The nanobody covered a largely helical face of the phage XkdN-like protein, where methionines and other nonpolar side chains formed a hydrophobic patch among polar and charged residues. Both the structures and the binding outcomes judged from their interfaces were predicted, not measured.

The target sequence: MTASVSDFLLENVESPVKHEQVKFKRFKSPFEIKSLNMKEISSLRKEATRRVLNKKTHQYENDTDQDKFSGLVMERAVVSPSLNNEELQKSYGCIADPSGLLQTMLTAGEYSELSDRVMEICGLNDDSDDAEVLKDEAKN

The starting nanobody: EVQLQASGGGLVQAGGSLRLSCAASRSIKSMFLMGWYRQAPGKQRELVASIDIFGFKEYPDSVKGRFAISRDNAENTVYLQMNSLKPEDTAVYYCNTRDSAGNDFWGQGTQVTVSS

Folding the sequences together gives this model.
């Protein structure tokens, strides 16, 4: 039977967004992080990528700044505290610099742990319970 | 700390294929970027292939279309499939991971020799 488009409507499907809290002793409240969807990931990668014209070949080459890309992923994934909050930014001297704010707030060890958690909830899983291959048992 | 073990090198005739493996000592699920570099005698180490945590891949023009990188998070392993090998691909090949804080971790190299 033909699948109904209503089966795919946002209100009829489980949210794809994973959420996690990460508690550090130095902070009264936990950090909250979320996974990113493909549209978000693609947009951040484009933001970290420069197209450079190679004058000898007359072709554009992509140059993705991987440190910038991973930093943008961290910025987007942190839901709480809001890294765009002006009072927070002023408190750490990081005006209009969400990535710098996050790096300033955390010790190296705290940042590393937060990053590991973000990358795990955002990354690809080889053992994907999110997908199932439908088989035709009658054929073999 | 992570340890990387590269393997799969060897001697192969031009036009042949090899598959390199890089096994990690811990889960690669949180490793933002993994890649392969190579260094020929008297030359600088150069990127050959990279794959990020989302599956985006990058190759220099010299190997594009001939080499393919893949990662298998369940096996904690990154692969480099090298096809249509040329004598100029002769080098020591190294695997690497780079975390989101910018730290690099390197494996020991594996020799690839392509004879004409």
């Amino acid at each position: 039977m033909t699948a109904s488009v209503s089966d795919f409507l946002l209100e009829n499907v489980e949210s794809p967004v994973k959420h996690e809290q990460v508690k550090f002793k130095r902070f009264k409240s936990p950090f909250e992080i979320k996974s990113l969807n493909m549209k978000e990931i693609s947009s951040l990668r484009k933001e970290a990528t420069r197209r450079v014209l190679n004058k000898k070949t007359h072709q554009y080459e992509n140059d993705t700044d991987q440190d910038k890309f991973s930093g943008l992923v961290m910025e987007r994934a942190v839901v709480s505290p809001s890294l765009n909050n002006e009072e927070l930014q002023k408190s750490y001297g990081c005006i209009a610099d969400p990535s710098g704010l996050l790096q300033t707030m955390l010790t190296a060890g705290e940042y590393s742990e937060l990053s590991d958690r973000v990358m795990e909830i955002c990354g690809l899983n080889d053992d994907s319970d999110d997908a199932e291959v439908l088989k035709d048992e009658a054929k073999n | 700390e992570v340890q990387l073990q590269a393997s799969g090198g060897g001697l192969v005739q031009a036009g042949g294929s090899l598959r390199l493996s890089c096994a990690a000592s811990r889960s690669i699920k949180s490793m933002f970027l993994m890649g392969w570099y190579r260094q020929a005698p008297g030359k600088q180490r150069e990127l050959v292939a990279s794959i990020d945590i989302f599956g985006f891949k990058e190759y220099p023009d010299s190997v594009k279309g001939r080499f393919a990188i893949s990662r298998d998070n369940a096996e904690n392993t990154v692969y480099l499939q090298m096809n249509s090998l040329k004598p100029e691909d002769t080098a020591v090949y190294y695997c690497n991971t780079r975390d989101s804080a910018g730290n690099d971790f390197w494996g020991q190299g594996t020799q690839v020799t392509v004879s004409s």

Numbering is sequential along each chain, not by an antibody scheme. In the starting model, the binder's CDR1 and CDR2 lay across the patch, while two salt bridges joined binder E58 to target R45 and binder R98 to target D67. Each round began from the running best, and substitutions were carried forward only if they improved on it.

The first round made S100N in CDR3, where the serine hydrogen-bonded to target S115. The predicted effect on binding was strongly detrimental. The nanobody could no longer be placed reliably, perhaps because an amide is larger than a hydroxyl and needs more hydrogen-bond partners when buried.

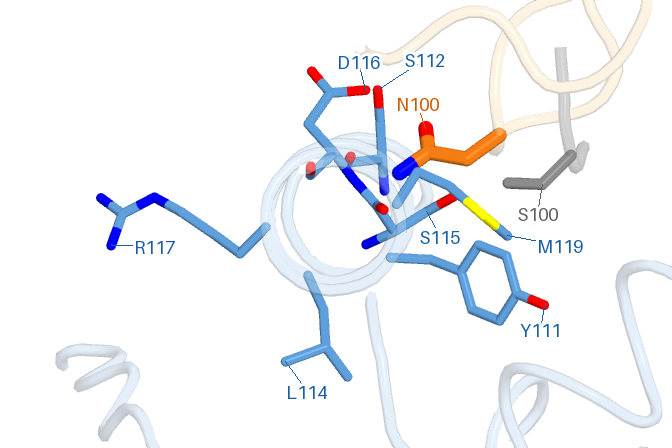
S100N laid onto the earlier pose, with the old side chain gray, the new one orange and target residues, including S115 and M119, blue. Only one of the repeated predictions is pictured each time, with dashes for its possible hydrogen bonds; the discussion ignores those that don't recur across predictions.

Next came S30Y and L33H in CDR1, where the serine rested against target D116 and the leucine against target Q66. Once both were in the sequence, expected affinity was far lower. No dependable binding mode emerged, and either the bulk of tyrosine or the polarity of histidine could have been responsible.

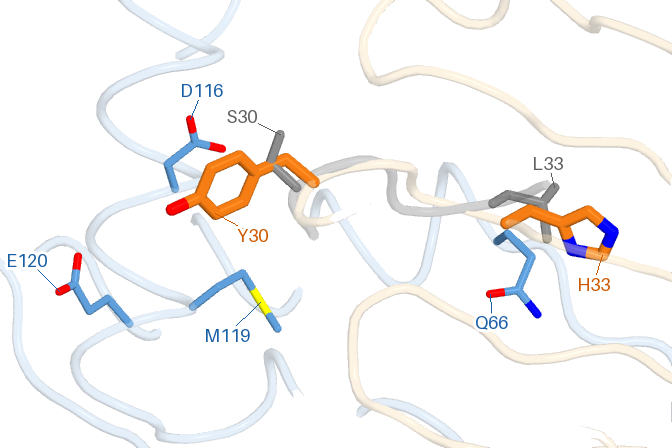
S30Y and L33H beside target Q66, D116, M119 and E120.

L33R then changed only the leucine that met target Q66. In its presence, modelled binding appeared greatly diminished. The complex was too uncertain to read contacts from, but a long, charged side chain may have been a poor substitute for compact, nonpolar packing against the glutamine.

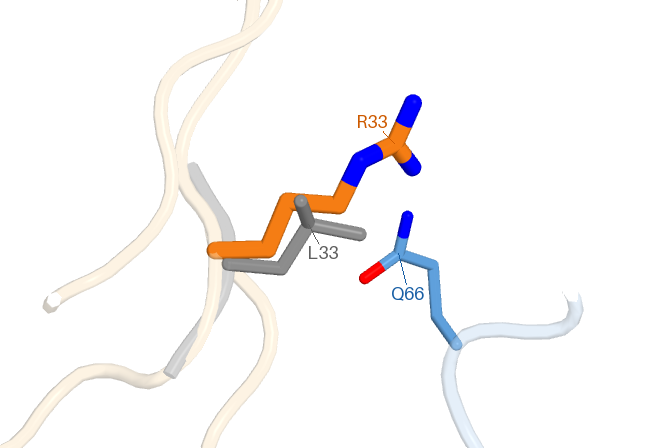
L33R beside target Q66.

S100A removed the CDR3 hydroxyl that bonded to target S115. Modelled in complex with the target, this variant was seemingly a stronger binder, and it became the running best. The alanine packed against target M119. A methyl group probably suited that nonpolar neighbor, and the lost hydrogen bond may have been worth little, since a hydroxyl must give up water to form one.

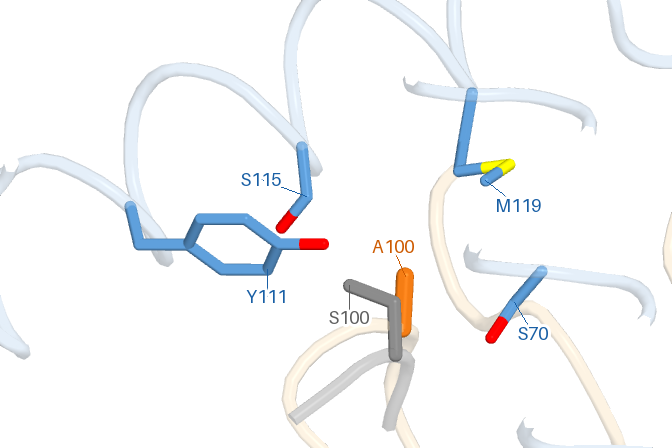
S100A among target S70, Y111, S115 and M119.

D99T altered the adjacent CDR3 residue, which had no consistent contact with the target. It was predicted to be affinity-enhancing and joined S100A in the running best. The threonine made no lasting contact either, although binder F32 now also reached target Q66. The contacts offered no direct explanation; a change in the loop's conformation or charge may have helped.

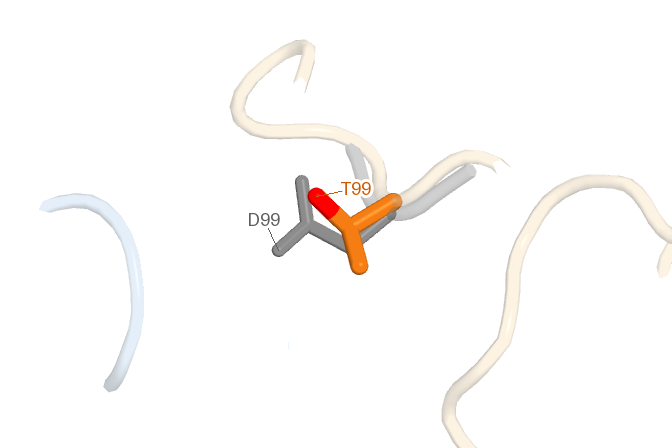
D99T, with no target residue near enough to be drawn.

In CDR2, I53S replaced an isoleucine that lay against target M119 and G123 and shared a backbone-to-backbone hydrogen bond with target L124. The computed effect on binding was severely unfavorable. Serine only grazed those first two residues, and the hydrogen bond was gone. The nonpolar side chain had probably both covered the methionine and held the backbone in position.

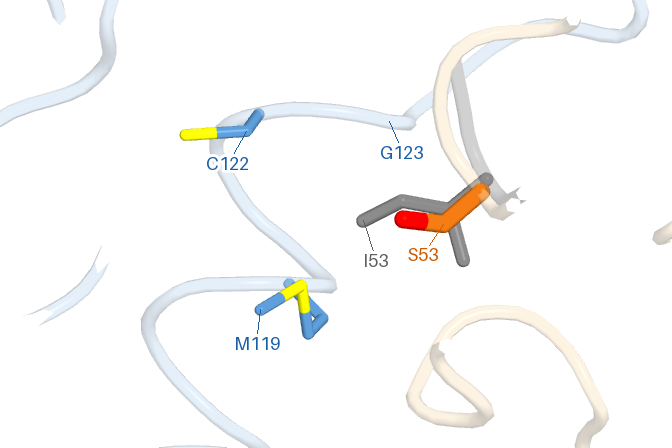
I53S near target M119, C122 and G123.

The following round paired F54M with A100L. Binder F54, in CDR2, sat among target I41, F69, V73 and C122, while binder A100 touched target M119. With both substitutions in place, predicted affinity was lower. The methionine met target M38 and I41, and the leucine spread over target S70, V73, M74, S115, V118 and M119. The nanobody shifted, so that its S30 left target D116, its F32 left target Q66, and its I53 packed against target L124 instead of G123. Leucine may have wedged the binder aside, or losing the ring may have let it slide; the pairing could not distinguish these.

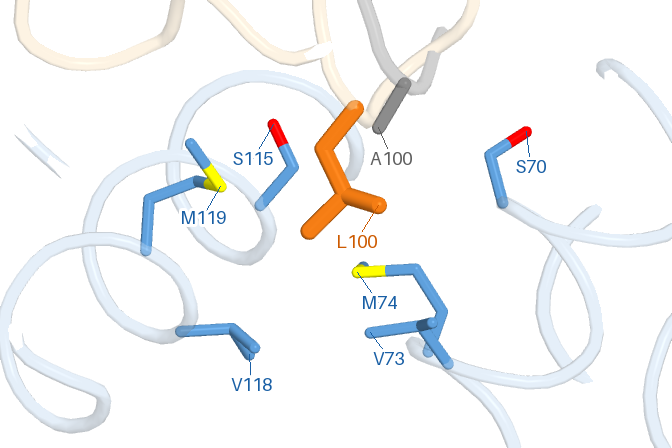
A100L among target S70, V73, M74, S115, V118 and M119.

F32L and D52W were tried together. The CDR1 phenylalanine contacted target Q66, F69, S70 and M119, whereas the CDR2 aspartate only brushed target F69. In their presence, computed binding appeared much weaker, and the model settled on no credible arrangement. Leucine may have covered too little of the ring's footprint, or tryptophan may have lacked room.

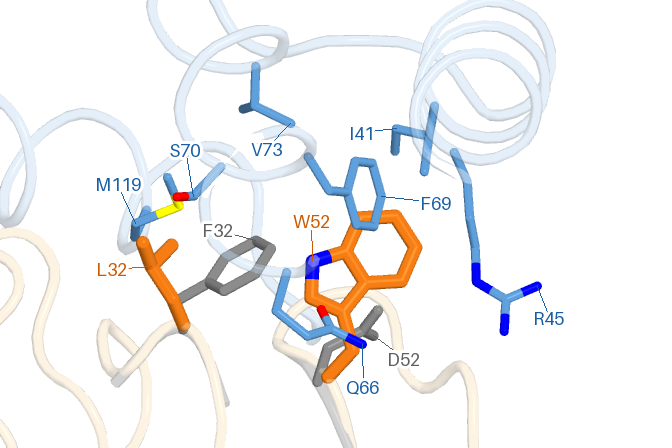
F32L and D52W superimposed on the earlier pose, near target Q66, F69, S70 and M119.

S30V and A100Y changed two small binder residues, which touched target D116 and M119 respectively. The modelled variant seemed a far weaker binder, and its position on the target was uncertain. Crowding by tyrosine would fit the result with leucine at the same site, but neither was tested alone, and valine also removed a hydroxyl beside an acidic residue.

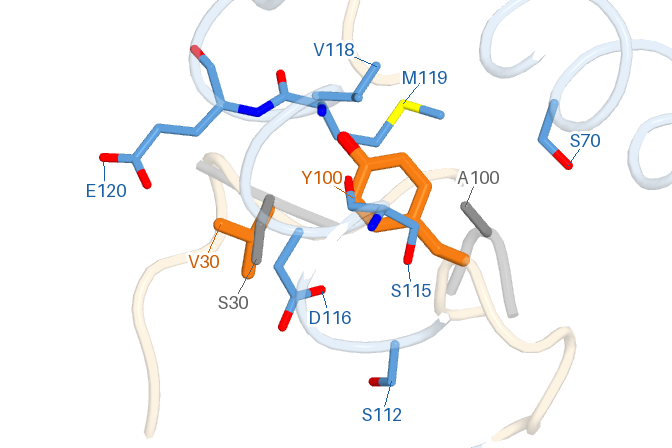
A100Y and S30V laid onto the earlier pose, near target S115, D116, M119 and E120.

A101N replaced a CDR3 alanine that sat against target Y111 and S112. The prediction marked it as sharply affinity-reducing. There was no trustworthy complex to inspect, but the loop may have approached this helix too closely to accommodate a larger, polar group.

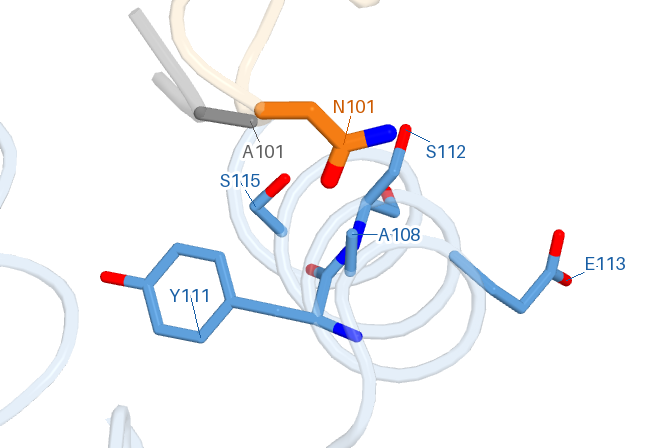
A101N superimposed on the earlier pose, near target A108, Y111, S112 and S115.

I53V and G55E came next in CDR2. The isoleucine had its packing with target M119 and G123 and its backbone bond to target L124, which the glycine scarcely reached. The predicted effect on binding was about neutral, so the running best stood. Valine kept only the contact with target M119, while glutamate leaned on target L124. A loss and a gain may have cancelled, or neither may have mattered much.

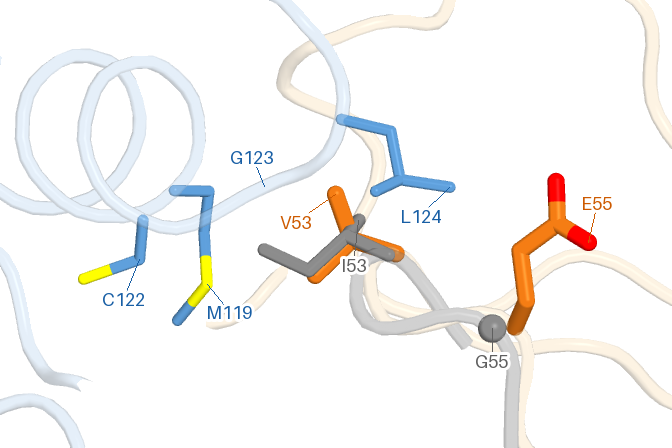
I53V and G55E beside target M119, C122, G123 and L124.

F32Y and F54H made two binder rings more polar. The former had contacted target Q66, F69, S70 and M119, and the latter target I41, F69, V73 and C122. Once both were changed, expected affinity was much lower, with no well-defined placement. Either ring could have brought an unsatisfied polar group into the hydrophobic patch.

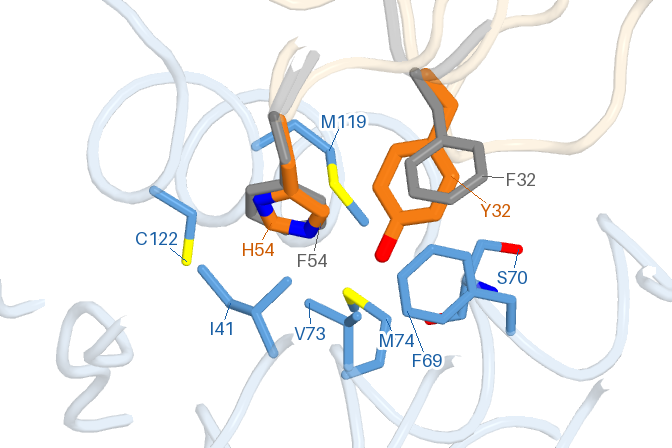
F32Y and F54H laid onto the earlier pose, among target I41, F69, S70, V73, M119 and C122.

F54H was then made alone, at the ring surrounded by target I41, F69, V73 and C122. In its presence, predicted binding appeared drastically reduced. The model gave no reliable contacts, but histidine is smaller and more polar than phenylalanine, and these neighbors probably offered little to satisfy its nitrogens.

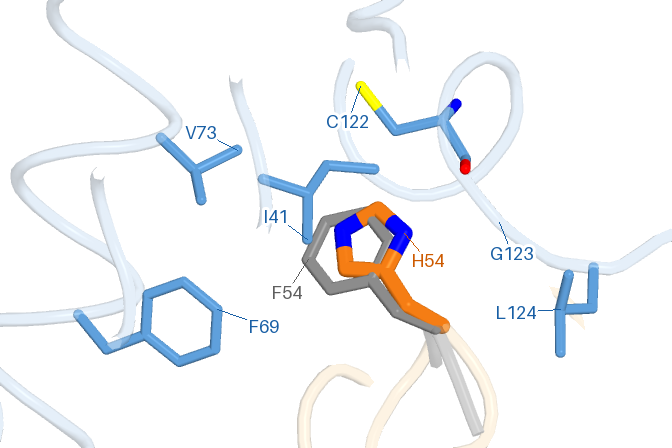
F54H superimposed on the earlier pose, among target I41, F69, V73 and C122.

F32Y alone added a hydroxyl to the ring lying against target Q66, F69, S70 and M119. As modelled, this variant was seemingly a much weaker binder and could not be positioned with confidence. The site may have lacked either space or a partner for the hydroxyl. Each of the two ring substitutions was thus enough to cause a large predicted loss.

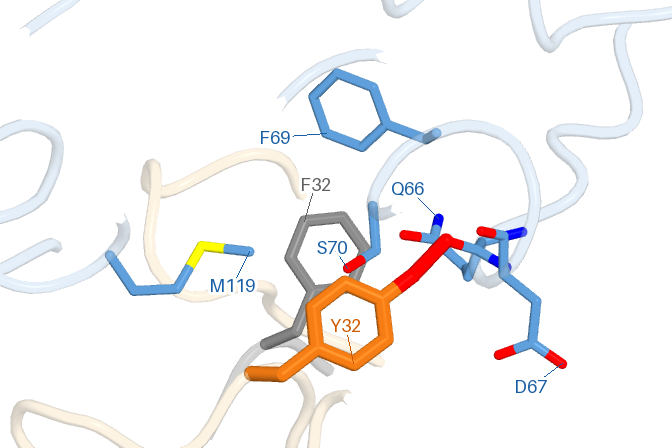
F32Y beside target Q66, D67, F69, S70 and M119.

I53V was also paired with K57P in CDR2. The isoleucine met target M119, G123 and the backbone of L124, while the lysine only skimmed target R45. The pair was computed to be affinity-enhancing and became the running best. Valine lost the contact with target G123 but kept target M119 and, this time, the backbone bond. Proline hardly touched target R45. It may have stiffened the backbone between binder F56 and E58, which both engaged that arginine, although neither substitution was isolated.

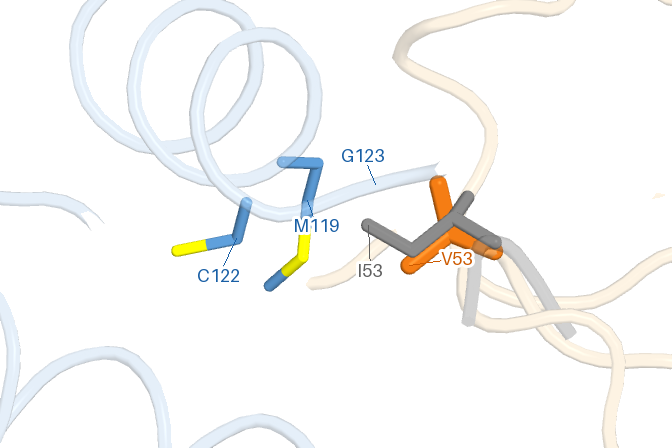
I53V beside target M119, C122 and G123.

The best design overall carried I53V, K57P, D99T and S100A. It had a confidently modelled interface and was predicted to bind far better than the start.

Its sequence: EVQLQASGGGLVQAGGSLRLSCAASRSIKSMFLMGWYRQAPGKQRELVASIDVFGFPEYPDSVKGRFAISRDNAENTVYLQMNSLKPEDTAVYYCNTRTAAGNDFWGQGTQVTVSS

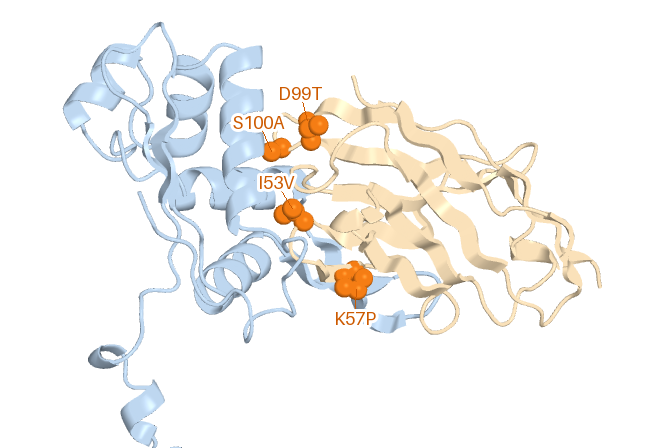
The whole final complex, with the target pale blue, the binder pale orange and the side chains that differ from the start as orange spheres.

Against this target, the predictions favored a hydrophobic center built on binder F32 and F54, which together covered target I41, F69, V73, M119 and C122. They also favored a branched, nonpolar residue at binder position 53, with its backbone bonded to target L124, leucine at binder position 33, and alanines at binder positions 100 and 101, facing target M119 and Y111. Away from close contact, binder T99 was preferred, as was P57 together with V53.

The rest of the modelled interface was never varied, so its importance went untested. Binder F56 packed against target M38, I41 and R45, binder N73 bonded to the backbone of target L124, and binder K29, E58 and R98 formed salt bridges with target D126, R45 and D67 respectively.

The predictions argued against adding polarity to either central ring, or placing the polar residues tried at binder positions 33, 53, 100 and 101. Extra bulk at binder positions 30, 52 and 100 also looked best avoided, though that evidence came mostly from paired substitutions.